# Mutating a minibinder against an Rrf2 family protein

The target is an Rrf2 family protein from Lactobacillales, possibly a single domain of it.

Target sequence: MGNDFIVIIHCLTYLSVHHDRRFSSQQLAHNACSNPVIVRKVMSLASSKGYVDVVNGVNGGYKIQVDPKDISLGDLFILVGEDKRLKKQYQSSLDEVCLVANNICSVFSDLQEEQIQNQVKFYQKQSILDIVKRLQKKSEK

Starting binder: NHNGGGPPTPENQKIIDELDRLFVAAAKIAKKLHKKAGKEDKKKVTRAAQAVFNALYDMEEAL

This is the structural model for those sequences.
Amino acid sequence: MGNDFIVIIHCLTYLSVHHDRRFSSQQLAHNACSNPVIVRKVMSLASSKGYVDVVNGVNGGYKIQVDPKDISLGDLFILVGEDKRLKKQYQSSLDEVCLVANNICSVFSDLQEEQIQNQVKFYQKQSILDIVKRLQKKSEK
Amino acid sequence: NHNGGGPPTPENQKIIDELDRLFVAAAKIAKKLHKKAGKEDKKKVTRAAQAVFNALYDMEEAL
Repeated sequence: MGNDFIVIIHCLTYLSVHHDRRFSSQQLAHNACSNPVIVRKVMSLASSKGYVDVVNGVNGGYKIQVDPKDISLGDLFILVGEDKRLKKQYQSSLDEVCLVANNICSVFSDLQEEQIQNQVKFYQKQSILDIVKRLQKKSEK
Repeated sequence: NHNGGGPPTPENQKIIDELDRLFVAAAKIAKKLHKKAGKEDKKKVTRAAQAVFNALYDMEEAL
């Protein structure tokens, strides 16, 4: 899992648990063990999809504005470009060993694309609400 | 790389504040475009928003 994907899930989960409150990028970064600029990037993406409301300024910040059951992890995977990050990572590995185009390297590229699509399908079965429920169960033990 | 691990200089803090305004403004524009876009164009809006926010991130990281 890439950093942006982890951070957006963490921030949206936190906002969903505290659904009546607004949090700054600094407050979210503290809770996500991240930095404010990464939080601004991923929360701006979330805002562009309507998942969060954003207010500018000193007392501004982010607030959840949709039901967490409607925030698919598969949609977040695509939104932060985790699919593109994996494609670049896999292509860099192939470029080290596949200096010229050939059929076996094409087969490897096809297999890597299939793995990415299987991750999309896996995450599409899960929502931010499912993450909240998993956290609640761990807290009950 | 954070600039030496300390708080930003006053000059750098002004730049960070301007970049934060750009993040918020671009997110509001992208949200409006998503509402107006047909289904085929929504993916184009998402890809454009990703490019803009990655560029703003890179600008702040250069400080």

All structures and binding effects described here come from a prediction model, and none was measured in a laboratory.

## Trial 1: H34→F

Q: What does H34→F, in the binder's first helix, do to the starting design?

A: Predicted binding is much weaker, so the start remains the running best. H34 rests against target K49. With phenylalanine, the binder cannot be placed reliably, leaving no new contacts to explain the loss.

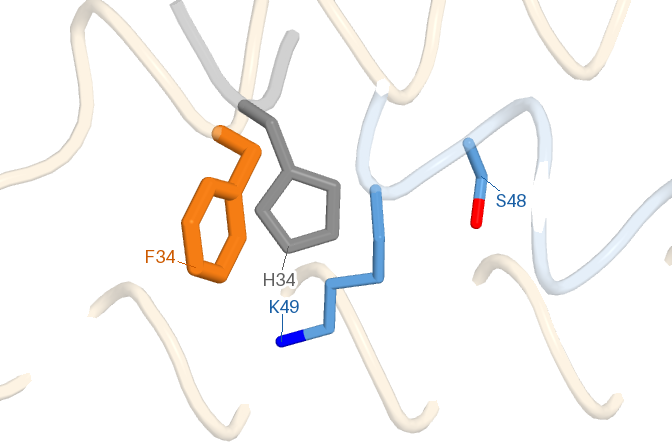
H34→F near target S48 and K49, with the old side chain gray, the new one orange and target residues blue. Only one of the repeated predictions is pictured each time, with dashes for its possible hydrogen bonds; a bond that most other predictions lack is treated as absent in the text.

## Trial 2: N54→R

Q: How does N54→R, in the second helix, fare?

A: It underperforms in silico and is dropped. Binder N54 only grazes target K41, and the mutant has no trustworthy bound structure, so the cause is uncertain.

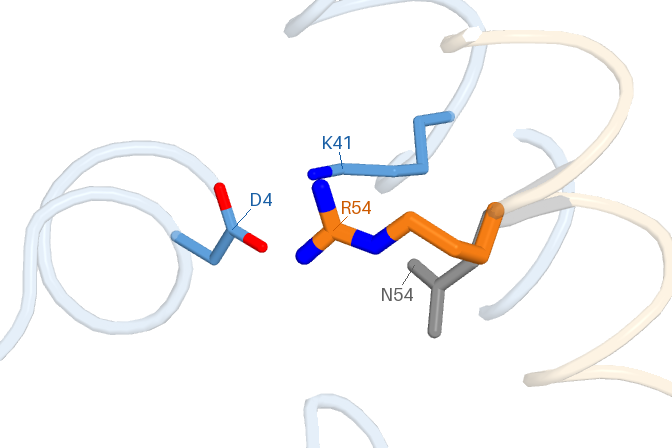
N54→R with target D4 and K41.

## Trial 3: K31→R

Q: Does K31→R, which preserves a positive charge in the first helix, make a difference?

A: Predicted binding is stronger, and this becomes the running best. Lysine touches only target S48, whereas arginine also reaches K49 and G50. Its broad, flat tip probably covers more of the spot where this target helix ends.

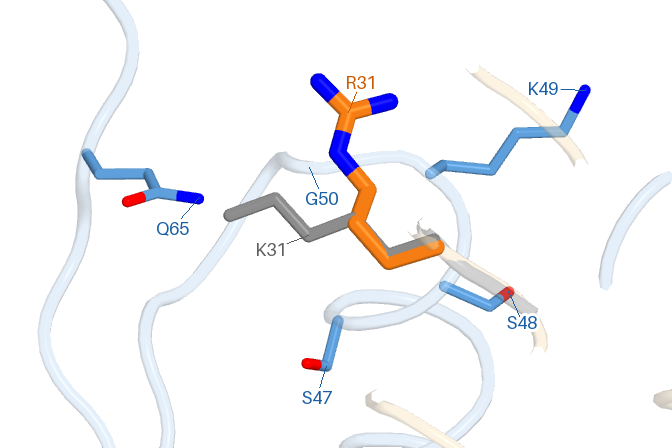
K31→R with target S47, S48, K49, G50 and Q65.

## Trial 4: A27→N + R31→Q + H34→D

Q: What follows from A27→N + R31→Q + H34→D along the first helix?

A: The design underperforms badly in silico and is discarded. In the running best, binder A27 meets target S44, binder R31 covers target S48 to G50, and binder H34 hydrogen-bonds to target K49. The mutant's placement is uncertain, and no single mutation can be blamed.

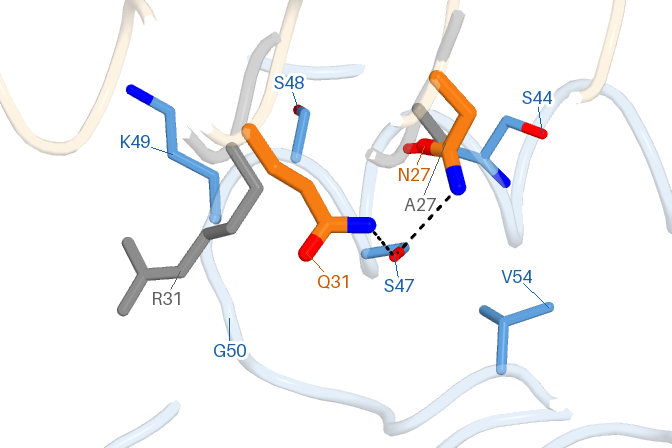
R31→Q and A27→N with target S44, S47 to G50, and V54.

## Trial 5: H34→F

Q: How does H34→F behave now that the binder carries R31?

A: Predicted binding is about unchanged, and H34 stays. Phenylalanine loses the hydrogen bond to target K49 but still lies against it, and binder T46 gains contact with that lysine. Compared with trial 1, this shows that a mutation's effect can depend on its neighbours.

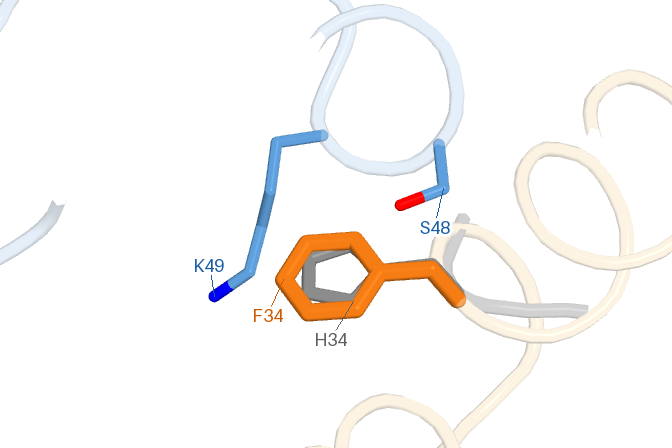
H34→F beside target S48 and K49.

## Trial 6: A49→T

Q: What is the effect of A49→T in the second helix?

A: Predicted binding is weaker, so alanine is retained. Binder A49 lightly brushes target L45. Branched threonine may crowd the site or suit the helix less well, but there is no dependable modelled complex to confirm either idea.

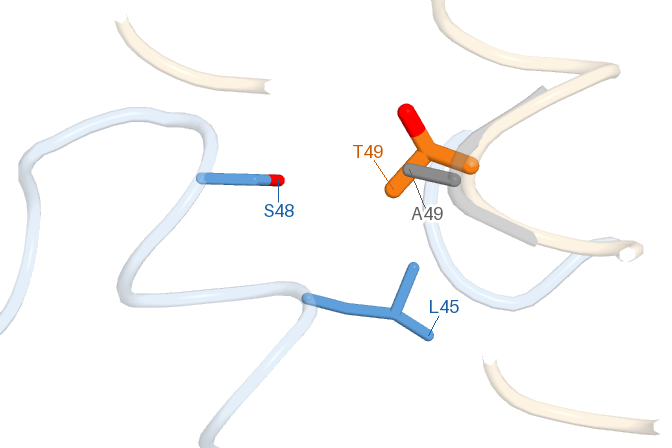
A49→T with target L45 and S48.

## Trial 7: H34→F + K42→D + Y57→E

Q: What does the combination H34→F + K42→D + Y57→E do?

A: It outperforms the running best in silico, and all three mutations carry forward. Binder F34 trades histidine's hydrogen bond with target K49 for packing across S48 and K49. Binder D42 forms a salt bridge with target K49, where the old lysine had no steady partner. Binder E57 gives up tyrosine's contact with target I38, keeps V37 and K41, and adds a salt bridge to K41.

Pairing acids with the target's lysines plausibly helps, although neither acidic mutation is tested alone.

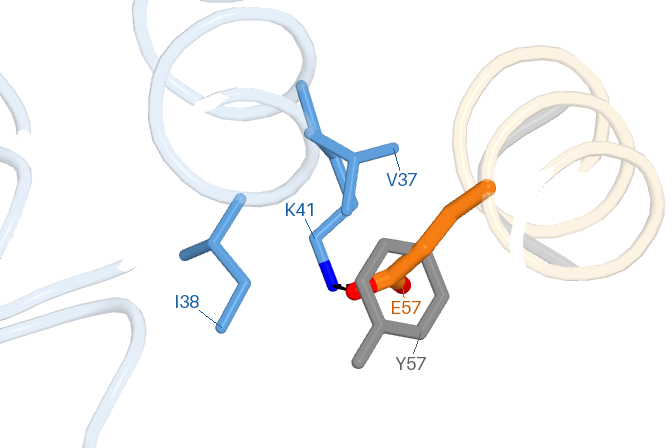
Y57→E with target V37, I38 and K41.

## Trial 8: A30→F

Q: What happens when A30→F puts an aromatic ring on the first helix?

A: Predicted binding is stronger, and F30 joins the running best. Both side chains only skim target S48, so the contacts do not explain the gain.

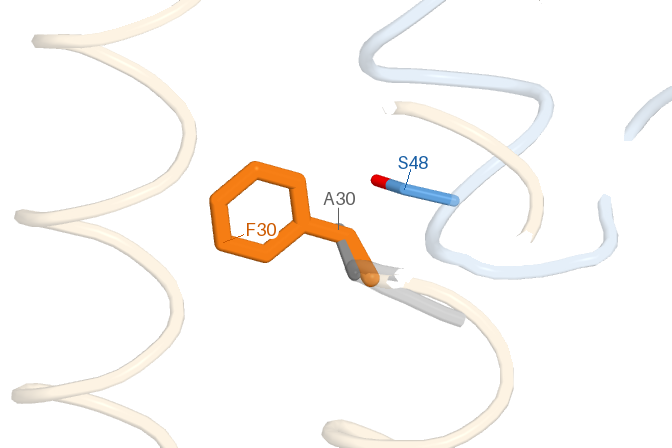
A30→F near target S48.

## Trial 9: F34→Y + E60→M + E61→K

Q: How does F34→Y + E60→M + E61→K compare?

A: It performs about equally in silico and is not adopted. Binder Y34 covers target S48 and K49 as phenylalanine does. Binder M60 touches target V37 and R40 but loses the salt bridge to R40, while binder position 61 stays on the fringe of target V37. Elsewhere, binder F23 loses target V37 and K41, and binder A27 loses target S44. The contacts do not reveal why these losses are tolerated.

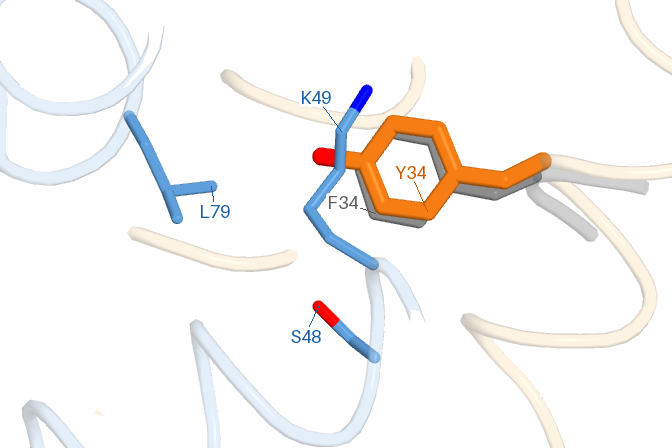
F34→Y with target S48, K49 and L79.

## Trial 10: V24→I

Q: Does the extra carbon of V24→I in the first helix matter?

A: Predicted binding holds level, and valine stays. Either side chain sits against target V54 and N56, so the added bulk appears to offer little. Binder F23 also loses touch with target V37.

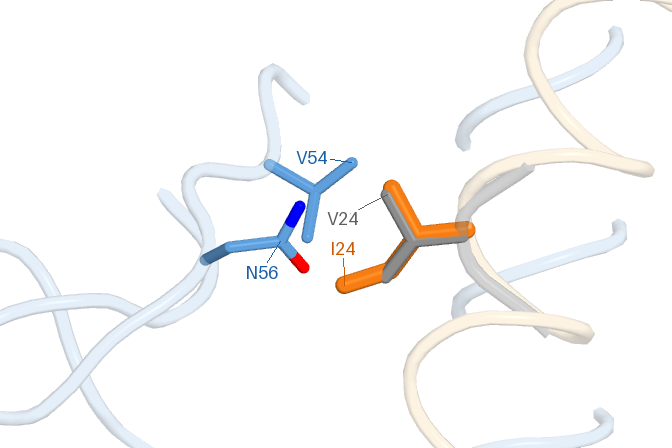
V24→I with target V54 and N56.

## Trial 11: N54→G

Q: What comes of removing a side chain with N54→G?

A: The design roughly ties in silico and is set aside. Glycine, like asparagine, hardly reaches target K41, suggesting that the amide contributes little. The contact between binder F23 and target V37 again disappears.

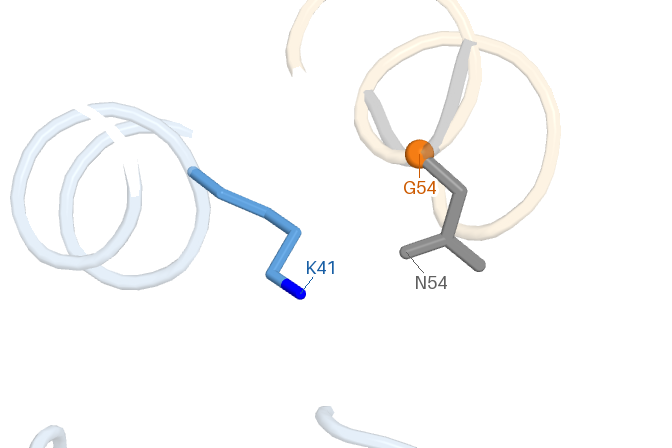
N54→G near target K41.

## Trial 12: G4→D + F34→M + T46→L

Q: How does the binder respond to G4→D + F34→M + T46→L?

A: Predicted binding is weaker, and none of the three is kept. Binder position 4, in a loop, has no lasting target contact either way. Binder M34 still meets target S48 and K49, and binder L46 packs against target L79, where threonine only brushes I78 and L79. However, the salt bridge from binder D42 to target K49 vanishes. That may contribute, but the mutations' effects cannot be separated.

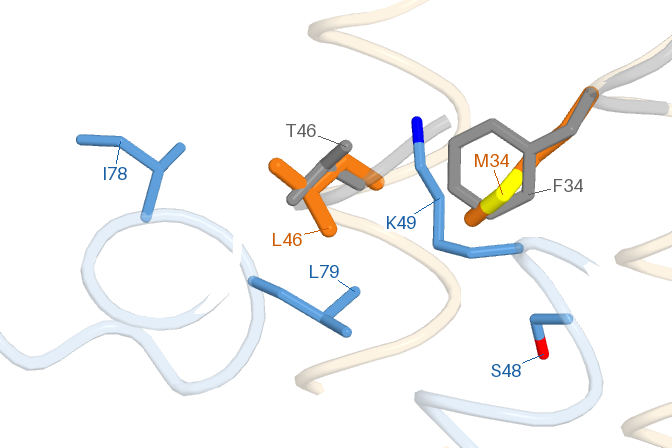
F34→M and T46→L with target S48, K49, I78 and L79.

## Trial 13: N54→D

Q: What does a negative charge from N54→D bring?

A: There is no clear change in predicted binding, so N54 remains. Aspartate turns a glancing contact with target K41 into a salt bridge. Binder E57 already pairs with that lysine, which may make a second acid redundant.

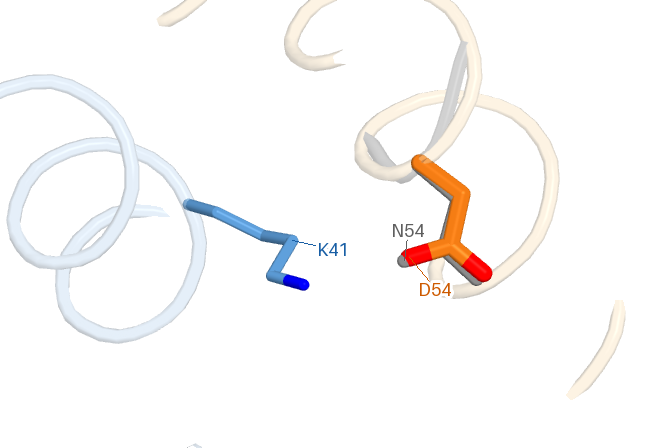
N54→D beside target K41.

## Trial 14: R47→G

Q: How does R47→G in the second helix turn out?

A: It is on a par with the running best in silico and is not carried forward. Binder R47 sits near the likewise positive target K84, which glycine scarcely touches. Any repulsion may be mild, or its relief offset by glycine's poor fit in helices.

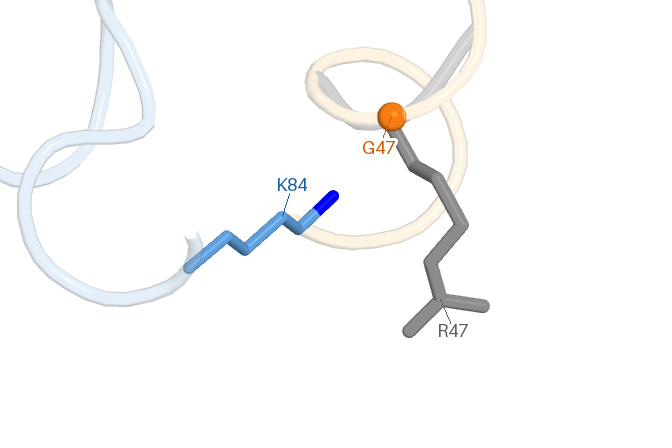
R47→G near target K84.

## Trial 15: N1→H

Q: Does N1→H, in the binder's opening loop, have an effect?

A: Predicted binding is much the same, and N1 stays. Neither residue makes sustained contact with the target.

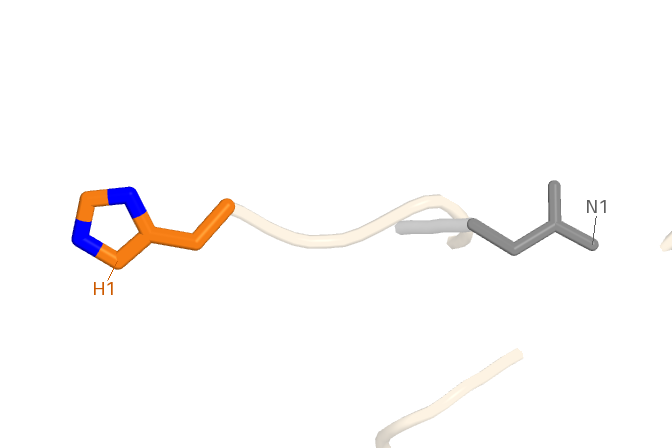
N1→H with the old binder laid onto the new pose and no target residue close enough to draw.

## Trial 16: K14→A + R31→K + N54→K

Q: What results from K14→A + R31→K + N54→K?

A: The design comes out about even in silico, and the running best stands. Binder position 14 has no steady target partner before or after, and binder K54 grazes target K41 as asparagine does. Binder K31 keeps target S48 but loses K49 and G50. Trial 3 would suggest a penalty for this, and the contacts do not explain its absence.

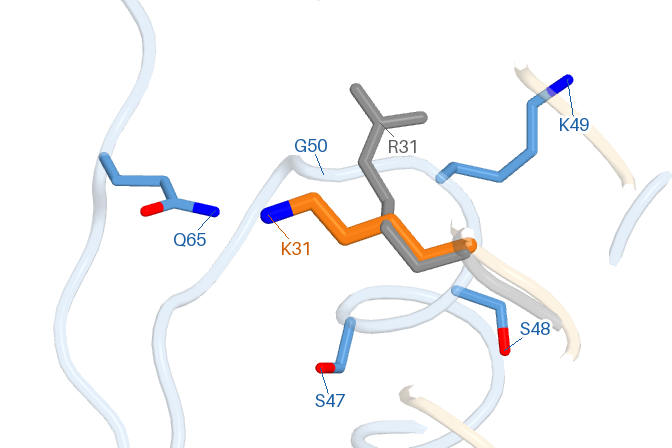
R31→K with target S47, S48, K49, G50 and Q65.

## Trial 17: R31→M

Q: What happens when R31→M makes this position uncharged?

A: It underperforms in silico, so arginine stays. Methionine retains target S48 but loses K49 and G50. Lysine has the same reduced footprint and ties in trial 16, so charge or the accompanying mutations may matter as well as reach.

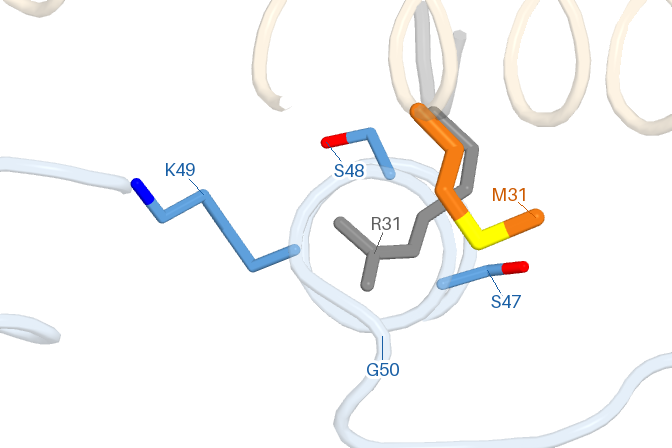
R31→M with target S47, S48, K49 and G50.

## The overall best design

The design from trial 8 is the overall best. It carries A30→F + K31→R + H34→F + K42→D + Y57→E, its interface is modelled with confidence, and its predicted binding is much stronger than the starting design's.

Final binder: NHNGGGPPTPENQKIIDELDRLFVAAAKIFRKLFKKAGKEDDKKVTRAAQAVFNALEDMEEAL

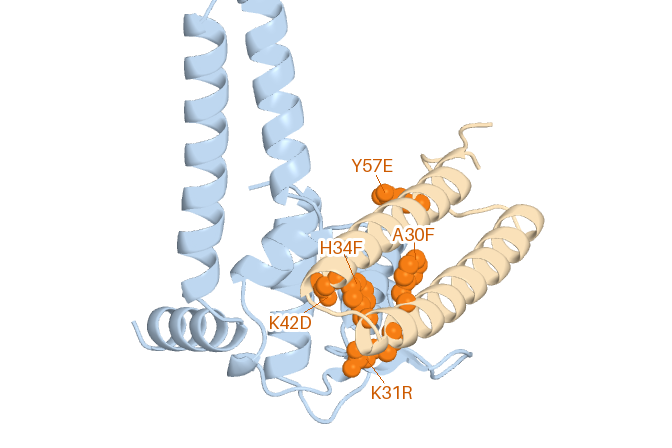
The whole final complex, with the target pale blue, the binder pale orange and side chains that differ from the start as orange spheres.

## What this target wants from a binder

The predictions favor acids facing the target's positive side chains: binder D42, E57 and E60 pair with target K49, K41 and R40, respectively. Around target S48 to G50, they favor arginine at binder position 31, beside an aromatic residue at 34 whose value depends on context. Phenylalanine is also preferred over alanine at binder position 30, for reasons the contacts leave open.

The rest of the modelled interface is mostly packing by nonpolar side chains. Binder F23 lies on target V37, R40 and K41, and binder F53 on target S44 and L45. Binder A27 meets target S44, and valine or isoleucine at binder position 24 meets target V54 and N56. Among polar residues, binder D20 touches target R40, and binder Q50 hydrogen-bonds to the backbone of target I78 and L79. Binder positions 20, 23, 50 and 53 are never varied, so their ideal side chains are unknown.

The predictions argue against binder M31, T49 and R54, and against the combinations A27→N + R31→Q + H34→D and G4→D + F34→M + T46→L. They also offer no clear reward for adding a second acid beside target K41.